Interviewer: The target is ribonuclease H: MIHSADIYTDGSCNTQNSLGAWVAIILSGEEKTVLSGKVQDTTHNRMELYAVIAGISHAARAFRSLRIYSDSQYVTGLMERREKLTAAGFITSKGTEMRNADLVKEFYALSEHIELTFIKVKAHQKKGVDVNFNIEADKLVRKIMREGI

The starting minibinder is: QRRSSSSDDAADEAALERIMRRQANGNAEQQRGFLSFQVRLALLENLRPENFRAFARRFRAAFRAFRRNLSPEERAVLRRLYRRRVARARRAQ

The predicted pose of the binder on its target:
């Protein structure tokens, strides 16, 4: 019985040319969906968050409970900072809009209505089963960035 | 177990995936517009009845932001998906 989906994400950016890529791999039973894209003039953290939002938005069409496998401390840290950032109006202590405020707001809107669970994933792969989709996501991100624009 | 998607619904979901893959390689404005549309589509089933009108306006705005890059058939797919979700949300109230 499957009432949730698993989402494996990765995102990165080449700081030399500011080309980024993002990947979300969505698993639901026997179904596997791979989402990806490349973005010019972006950052590593923005691509990590983009991947999560894209994956959640896609999977939520069929599921209300989603498990997110991301090793991004930036993204996982946003769950803990929700009350603080919302109360601050997404403004930094210096009075300017925080980085990625547009995507952070979308992420919080999703998290408010969809049950999200972040699953801790080690940097090294899991044992022997073909379950290390974070490695697959990383390889695809690297491939997309190597191909360029 | 309940009312599952028809074969037409499955075809529409597959078409949405193809649209998504294409838009993910568009320019930054197209990518942002489509992402915003997807977020709105995902939130639809969590609407309260009093929010339907405001939500419909935001959904139309997100759809307008990228619809010129869609064929008439693709636009129809997205509208059908939207309508099915609205109907589902209204039944759940």
């Amino acid at each position: 019985m499957i009432h949730s989906a698993d989402i494996y994400t990765d995102g990165s950016c080449n700081t030399q040319n500011s080309l980024g890529a993002w990947v979300a791999i969505i698993l639901s039973g026997e179904e596997k969906t791979v989402l990806s894209g490349k973005v010019q003039d972006t950052t590593h953290n923005r691509m990590e968050l983009y991947a999560v939002i894209a994956g959640i938005s896609h999977a939520a069409r069929a599921f209300r409970s989603l498990r997110i496998y991301s090793d991004s401390q930036y993204v996982t840290g946003l769950m803990e900072r929700r009350e603080k950032l919302t109360a601050a109006g997404f403004i930094t202590s210096k009075g300017t809009e925080m980085r990625n405020a547009d995507l952070v707001k979308e992420f919080y809107a999703l998290s408010e209505h969809i049950e999200l669970t972040f699953i801790k994933v080690k940097a090294h792969q899991k044992k022997g089963v073909d379950v290390n989709f974070n490695i697959e996501a990383d390889k695809l991100v690297r491939k997309i960035m190597r191909e360029g624009i | 177990q309940r009312r599952s998607s028809s074969s037409d619904d499955a075809a529409d979901e597959a078409a949405l995936e193809r649209i998504m893959r294409r838009q993910a390689n568009g320019n930054a404005e197209q990518q942002r517009g489509f992402l915003s549309f997807q977020v709105r589509l995902a939130l639809l089933e969590n609407l309260r009845p009093e929010n339907f009108r405001a939500f419909a306006r935001r959904f139309r705005a997100a759809f307008r932001a990228f619809r010129r890059n869609l064929s008439p058939e693709e636009r129809a797919v997205l509208r059908r998906l939207y309508r099915r979700r609205v109907a589902r949300a209204r039944r759940a109230q």

Designer: All structures and binding outcomes here are computed predictions, not experimental measurements.

Interviewer: What happens with E17R and V39T?

Designer: Binder Glu17, in helix 1, rests against target His58, and Val39, in helix 2, against target Glu106 and Leu110. Predicted binding is greatly reduced, so the start remains the baseline. Arg17 only grazes target Thr33 and His58, while Thr39 keeps valine's contacts and hydrogen-bonds to Glu106. Either the charge reversal or the added polarity could be responsible.

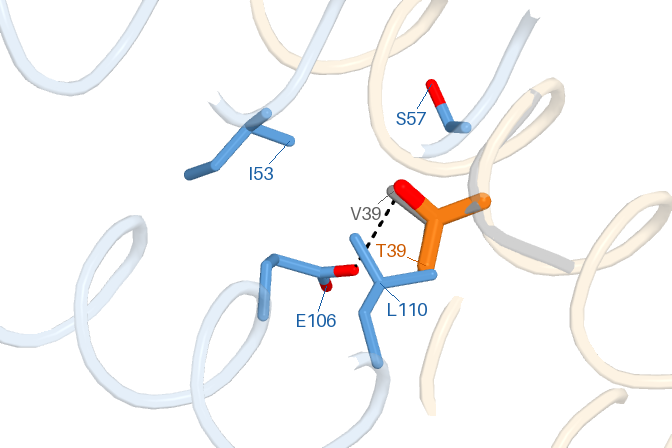
V39T beside target Glu106 and Leu110, with the old side chain gray, the new one orange and target residues blue. Throughout, dashed lines are the polar contacts of just the one model drawn; the text counts only contacts that most of the models share.

Interviewer: And L35F with S36E?

Designer: In binder helix 2, Leu35 nestles against target Tyr50, Ile53 and Ala54, and Ser36 skims target Glu106. Computed binding goes down, and neither swap stays. Phe35 trades Ala54 for target Leu103, Glu36 finds no lasting partner, and binder Arg32 loses its salt bridge to target Asp102. The ring may fit this patch less well.

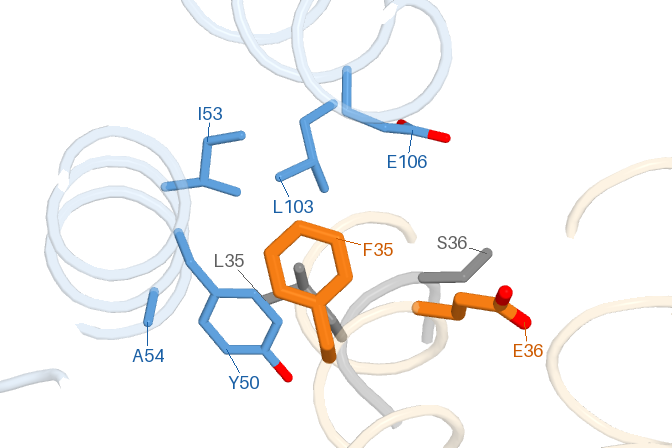
L35F and S36E with target Tyr50, Ile53, Ala54, Leu103 and Glu106.

Interviewer: What about Q38M?

Designer: Binder Gln38, in helix 2, just reaches target Ser57. Predicted binding is essentially unchanged, so the baseline stands. Methionine sits more closely against Ser57, apparently too small a gain to matter.

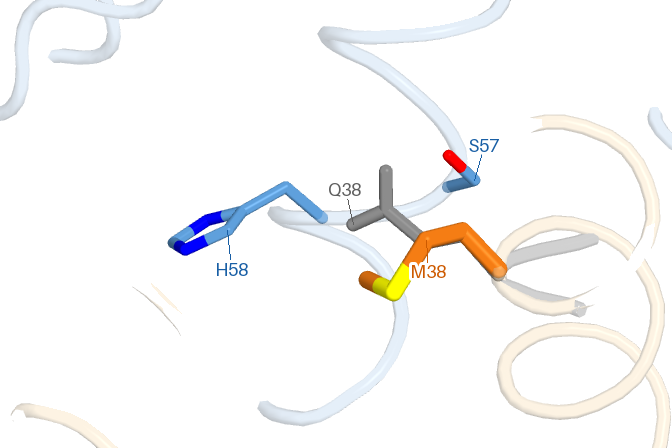
Q38M near target Ser57 and His58.

Interviewer: How do E13M and L35R fare?

Designer: Binder Glu13, in helix 1, forms a salt bridge with target Arg61, and binder Leu35 covers the Tyr50 patch. The pair is predicted to be severely damaging and is dropped. The binder can no longer be placed reliably. Removing a salt bridge and putting a charge on a hydrophobic surface are both plausible causes.

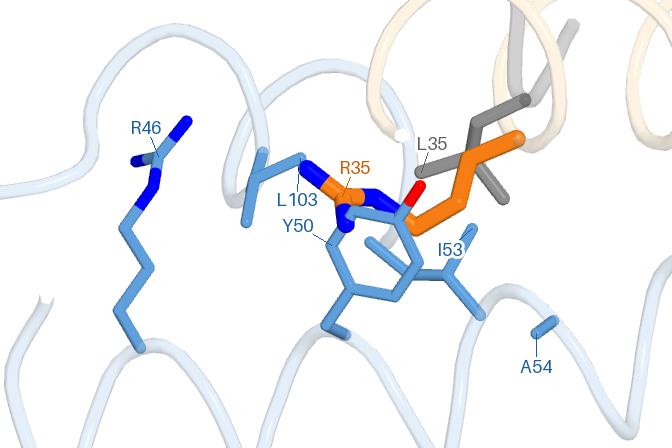
L35R laid onto the baseline's pose, near target Arg46, Tyr50, Ile53 and Ala54.

Interviewer: Suppose E17R is paired with L35F?

Designer: The original residues meet target His58 and the Tyr50 patch, respectively. Predicted binding is reduced, and the baseline holds. Arg17 has no stable contact, while Phe35 covers the patch plus target Leu103. The binder shifts, and its Gln31 loses hydrogen bonds to target Lys38 and Tyr50. The bulkier ring may displace it, but neither swap is isolated.

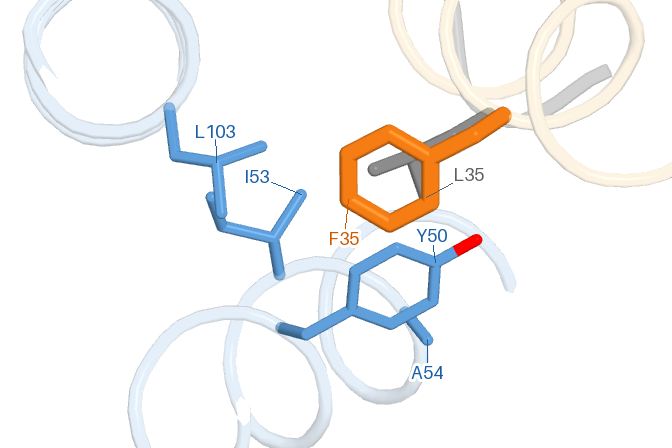
L35F with target Tyr50, Ile53, Ala54 and Leu103.

Interviewer: What do E13Q and R85H do?

Designer: Both binder residues meet target Arg61: Glu13 through its salt bridge, and Arg85, in helix 4, despite their like charges. The swaps are predicted to be tolerated, with no gain to carry forward. Gln13 hydrogen-bonds to target His58, and His85 hardly reaches Arg61. Reduced repulsion may offset the lost bridge.

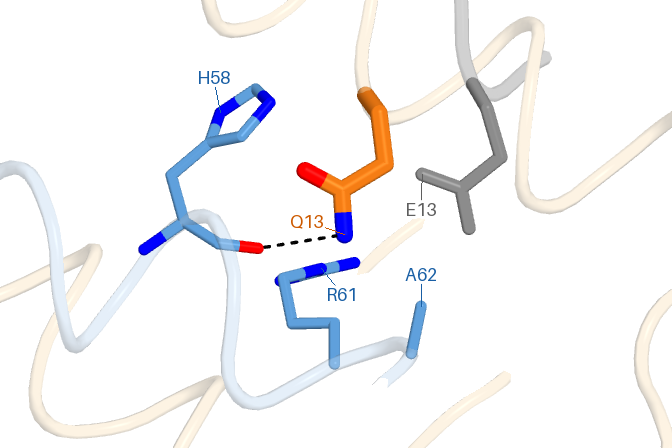
E13Q near target His58, Arg61 and Ala62.

Interviewer: And L43Y with N46R?

Designer: In binder helix 2, Leu43 lies against target Ala109, Leu110 and His113, and Asn46 against His113. This variant is predicted to impair binding and is set aside. Tyr43 hydrogen-bonds to the Ala109 backbone but leaves Leu110. Arg46 bonds to the target backbone at Ala60 and Phe63 but approaches target Arg64. Lost packing or repulsion may outweigh the new hydrogen bonds.

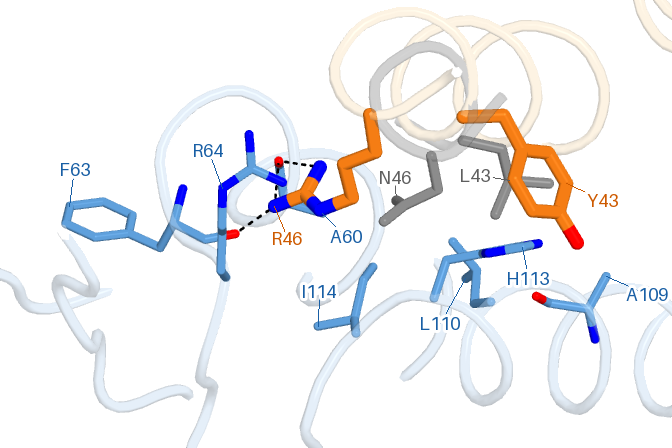
L43Y and N46R among target Ala60, Phe63, Arg64, Ala109, Leu110 and His113.

Interviewer: What about L41Q and R85Y?

Designer: Binder Leu41, in helix 2, brushes target Arg61, which binder Arg85 also contacts. Computed binding goes down sharply, so both are discarded. No dependable arrangement of the complex emerges, leaving no contacts to explain why.

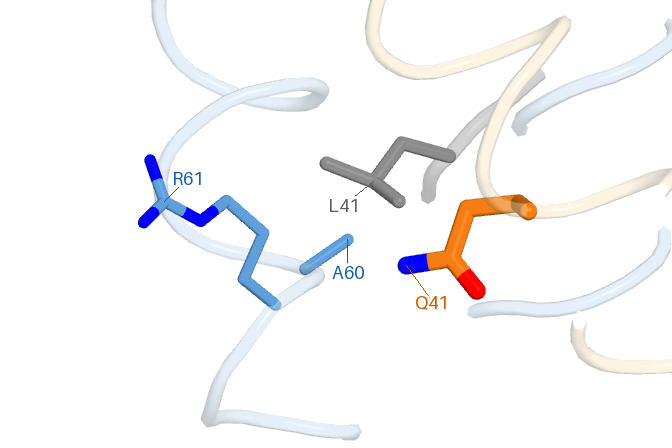
L41Q near target Ala60 and Arg61.

Interviewer: How about N25Q and N51E?

Designer: Binder Asn25, in helix 1, grazes target Lys38, while Asn51, in helix 3, has no regular partner. Predicted binding is improved, making this the new baseline. Gln25 makes no lasting contact here, but Glu51 hydrogen-bonds to target His113. A carboxylate suits histidine and may explain the gain, though the swaps' effects cannot be separated.

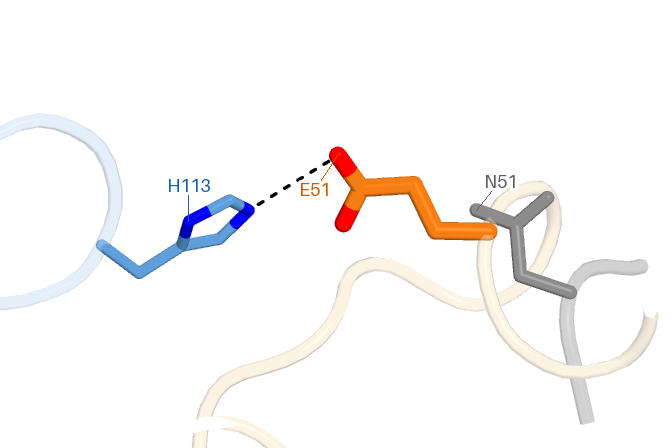
N51E beside target His113.

Interviewer: What comes of M20I with Q38M?

Designer: Binder Met20, in helix 1, touches the target's Leu35, and binder Gln38 still skims target Ser57. The pair is predicted to be advantageous and joins the baseline. Both new side chains lean on target His58, and Met38 also on Ser57. Binder Ala24 and Glu45 gain contacts with target Trp22 and Arg61, respectively, while binder Arg32 lets go of target Leu103 and Glu106. Nonpolar packing around His58 may help. Q38M alone is neutral in the starting design, which suggests a role for Ile20 or the combination.

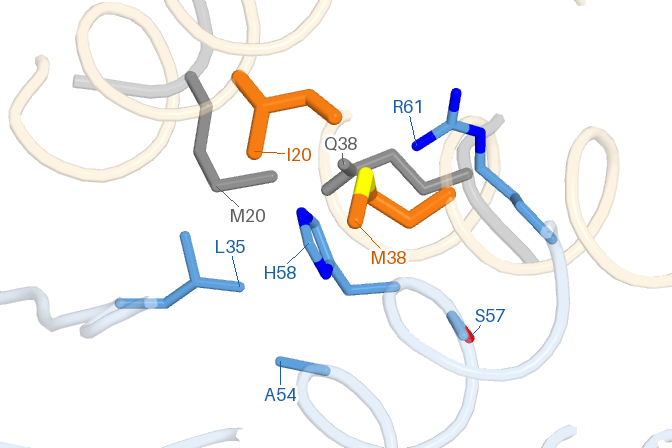
M20I and Q38M with target Leu35, Ser57 and His58.

Interviewer: And L47F?

Designer: Binder Leu47, in the loop after helix 2, rests on target His113. Predicted binding is greatly reduced, so leucine stays. The binder's placement becomes uncertain. Perhaps the rigid ring lacks room, but there are no contacts to confirm that.

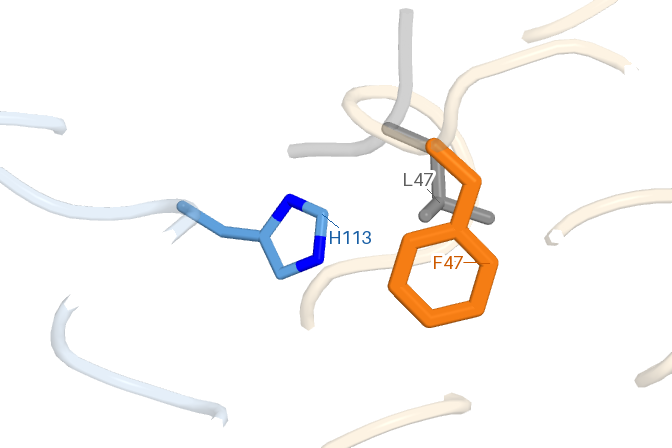
L47F beside target His113.

Interviewer: What does E17F do?

Designer: Binder Glu17 now lies against target His58, hydrogen-bonds to it and forms a salt bridge with target Arg61. The swap is predicted to be highly damaging and is not kept. No trustworthy complex results, plausibly because phenylalanine supplies neither polar interaction.

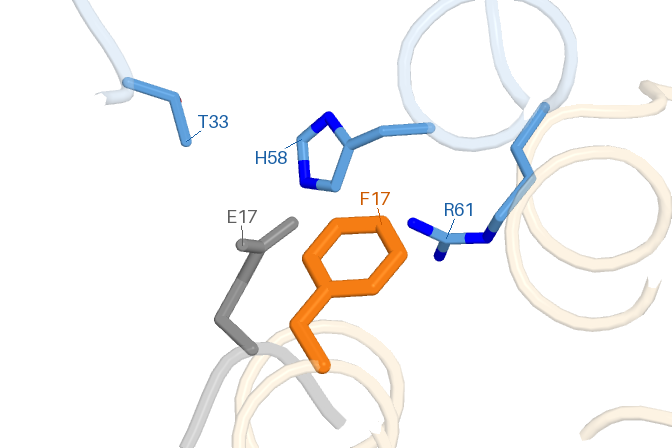
E17F laid onto the baseline's pose, near target Thr33, His58 and Arg61.

Interviewer: And E17N?

Designer: It replaces the same glutamate beside target His58 and Arg61. Computed binding goes down, so Glu17 remains. Asn17 hydrogen-bonds to Arg61 but loses His58 and the salt bridge. Polarity alone seems insufficient: glutamate's reach and negative charge together would also explain the arginine and phenylalanine variants.

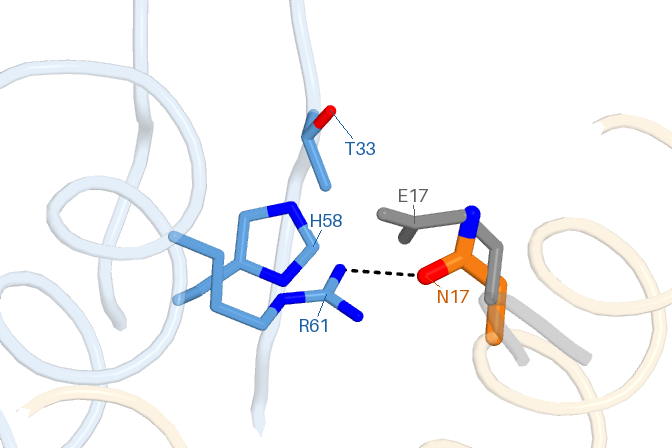
E17N near target Thr33, His58 and Arg61.

Interviewer: What about R21Q?

Designer: Binder Arg21, in helix 1, lightly brushes the target strand at Thr33, Val34 and Leu35. The swap is predicted to improve binding and enters the baseline. Gln21 hydrogen-bonds to the Val34 backbone, although binder Glu17 loses its salt bridge to target Arg61. The shorter, neutral amide probably matches the strand's backbone better.

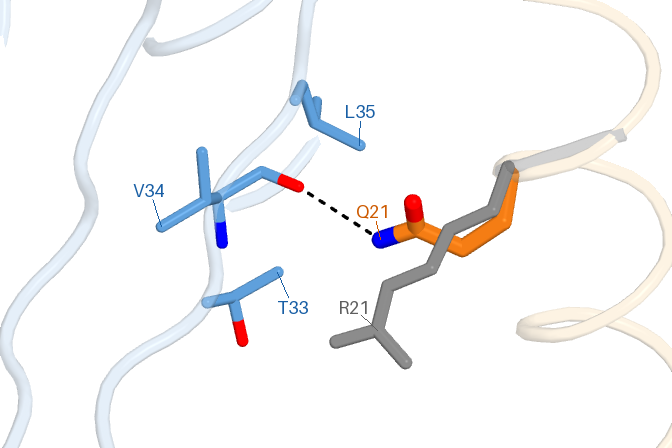
R21Q beside target Thr33, Val34 and Leu35.

Interviewer: How do N27S and R88D fare?

Designer: Neither binder Asn27, in a loop, nor Arg88, in helix 4, consistently touches the target. Predicted binding is reduced, and the baseline stands. The new residues also lack stable contacts. Elsewhere, binder Arg32 regains salt bridges, but binder Ile20, Ala24 and Met38 lose their packing against target His58, Trp22 and Ser57, respectively. The effect seems indirect, and its origin is unclear.

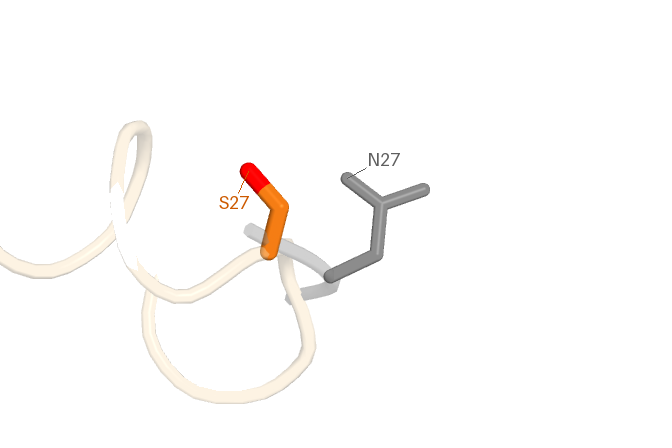
N27S, with no target residue close enough to draw.

Interviewer: Which design is best overall?

Designer: The one carrying M20I, R21Q, N25Q, Q38M and N51E. Its predicted binding is greatly improved over the start, and its interface is modelled with confidence.

Its sequence is: QRRSSSSDDAADEAALERIIQRQAQGNAEQQRGFLSFMVRLALLENLRPEEFRAFARRFRAAFRAFRRNLSPEERAVLRRLYRRRVARARRAQ

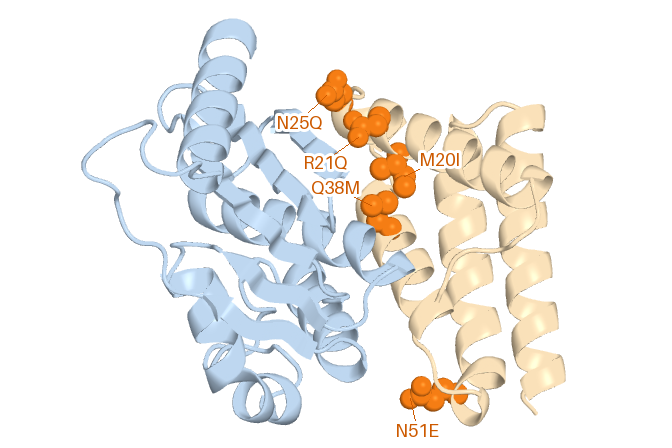
The final complex, with the target pale blue, the binder pale orange and side chains that differ from the start as orange spheres.

Interviewer: What does this target want from a binder?

Designer: The predictions favor an aliphatic face on and just after binder helix 2: Leu35 against target Tyr50, Ile53 and Ala54, Val39 and Leu43 around target Leu110, and Leu47 on target His113. They also favor nonpolar Ile20 and Met38 together at target His58.

Around that face, they favor matched polar groups: binder Glu17 for target His58, Gln21 for the target's Val34 backbone, and probably Glu51 for target His113. Binder Glu13 and Arg40 supply salt bridges to target Arg61 and Glu106, though Glu13 appears replaceable when Arg85 changes too.

They disfavor phenylalanine at binder position 47 and giving up Glu17. Less certainly, since the evidence comes from paired swaps, they disfavor aromatic or polar replacements at binder positions 35, 39 and 43, and positive charge near target Arg64. Extra hydrogen bonds or salt bridges do not guarantee better predicted binding, especially when packing is lost.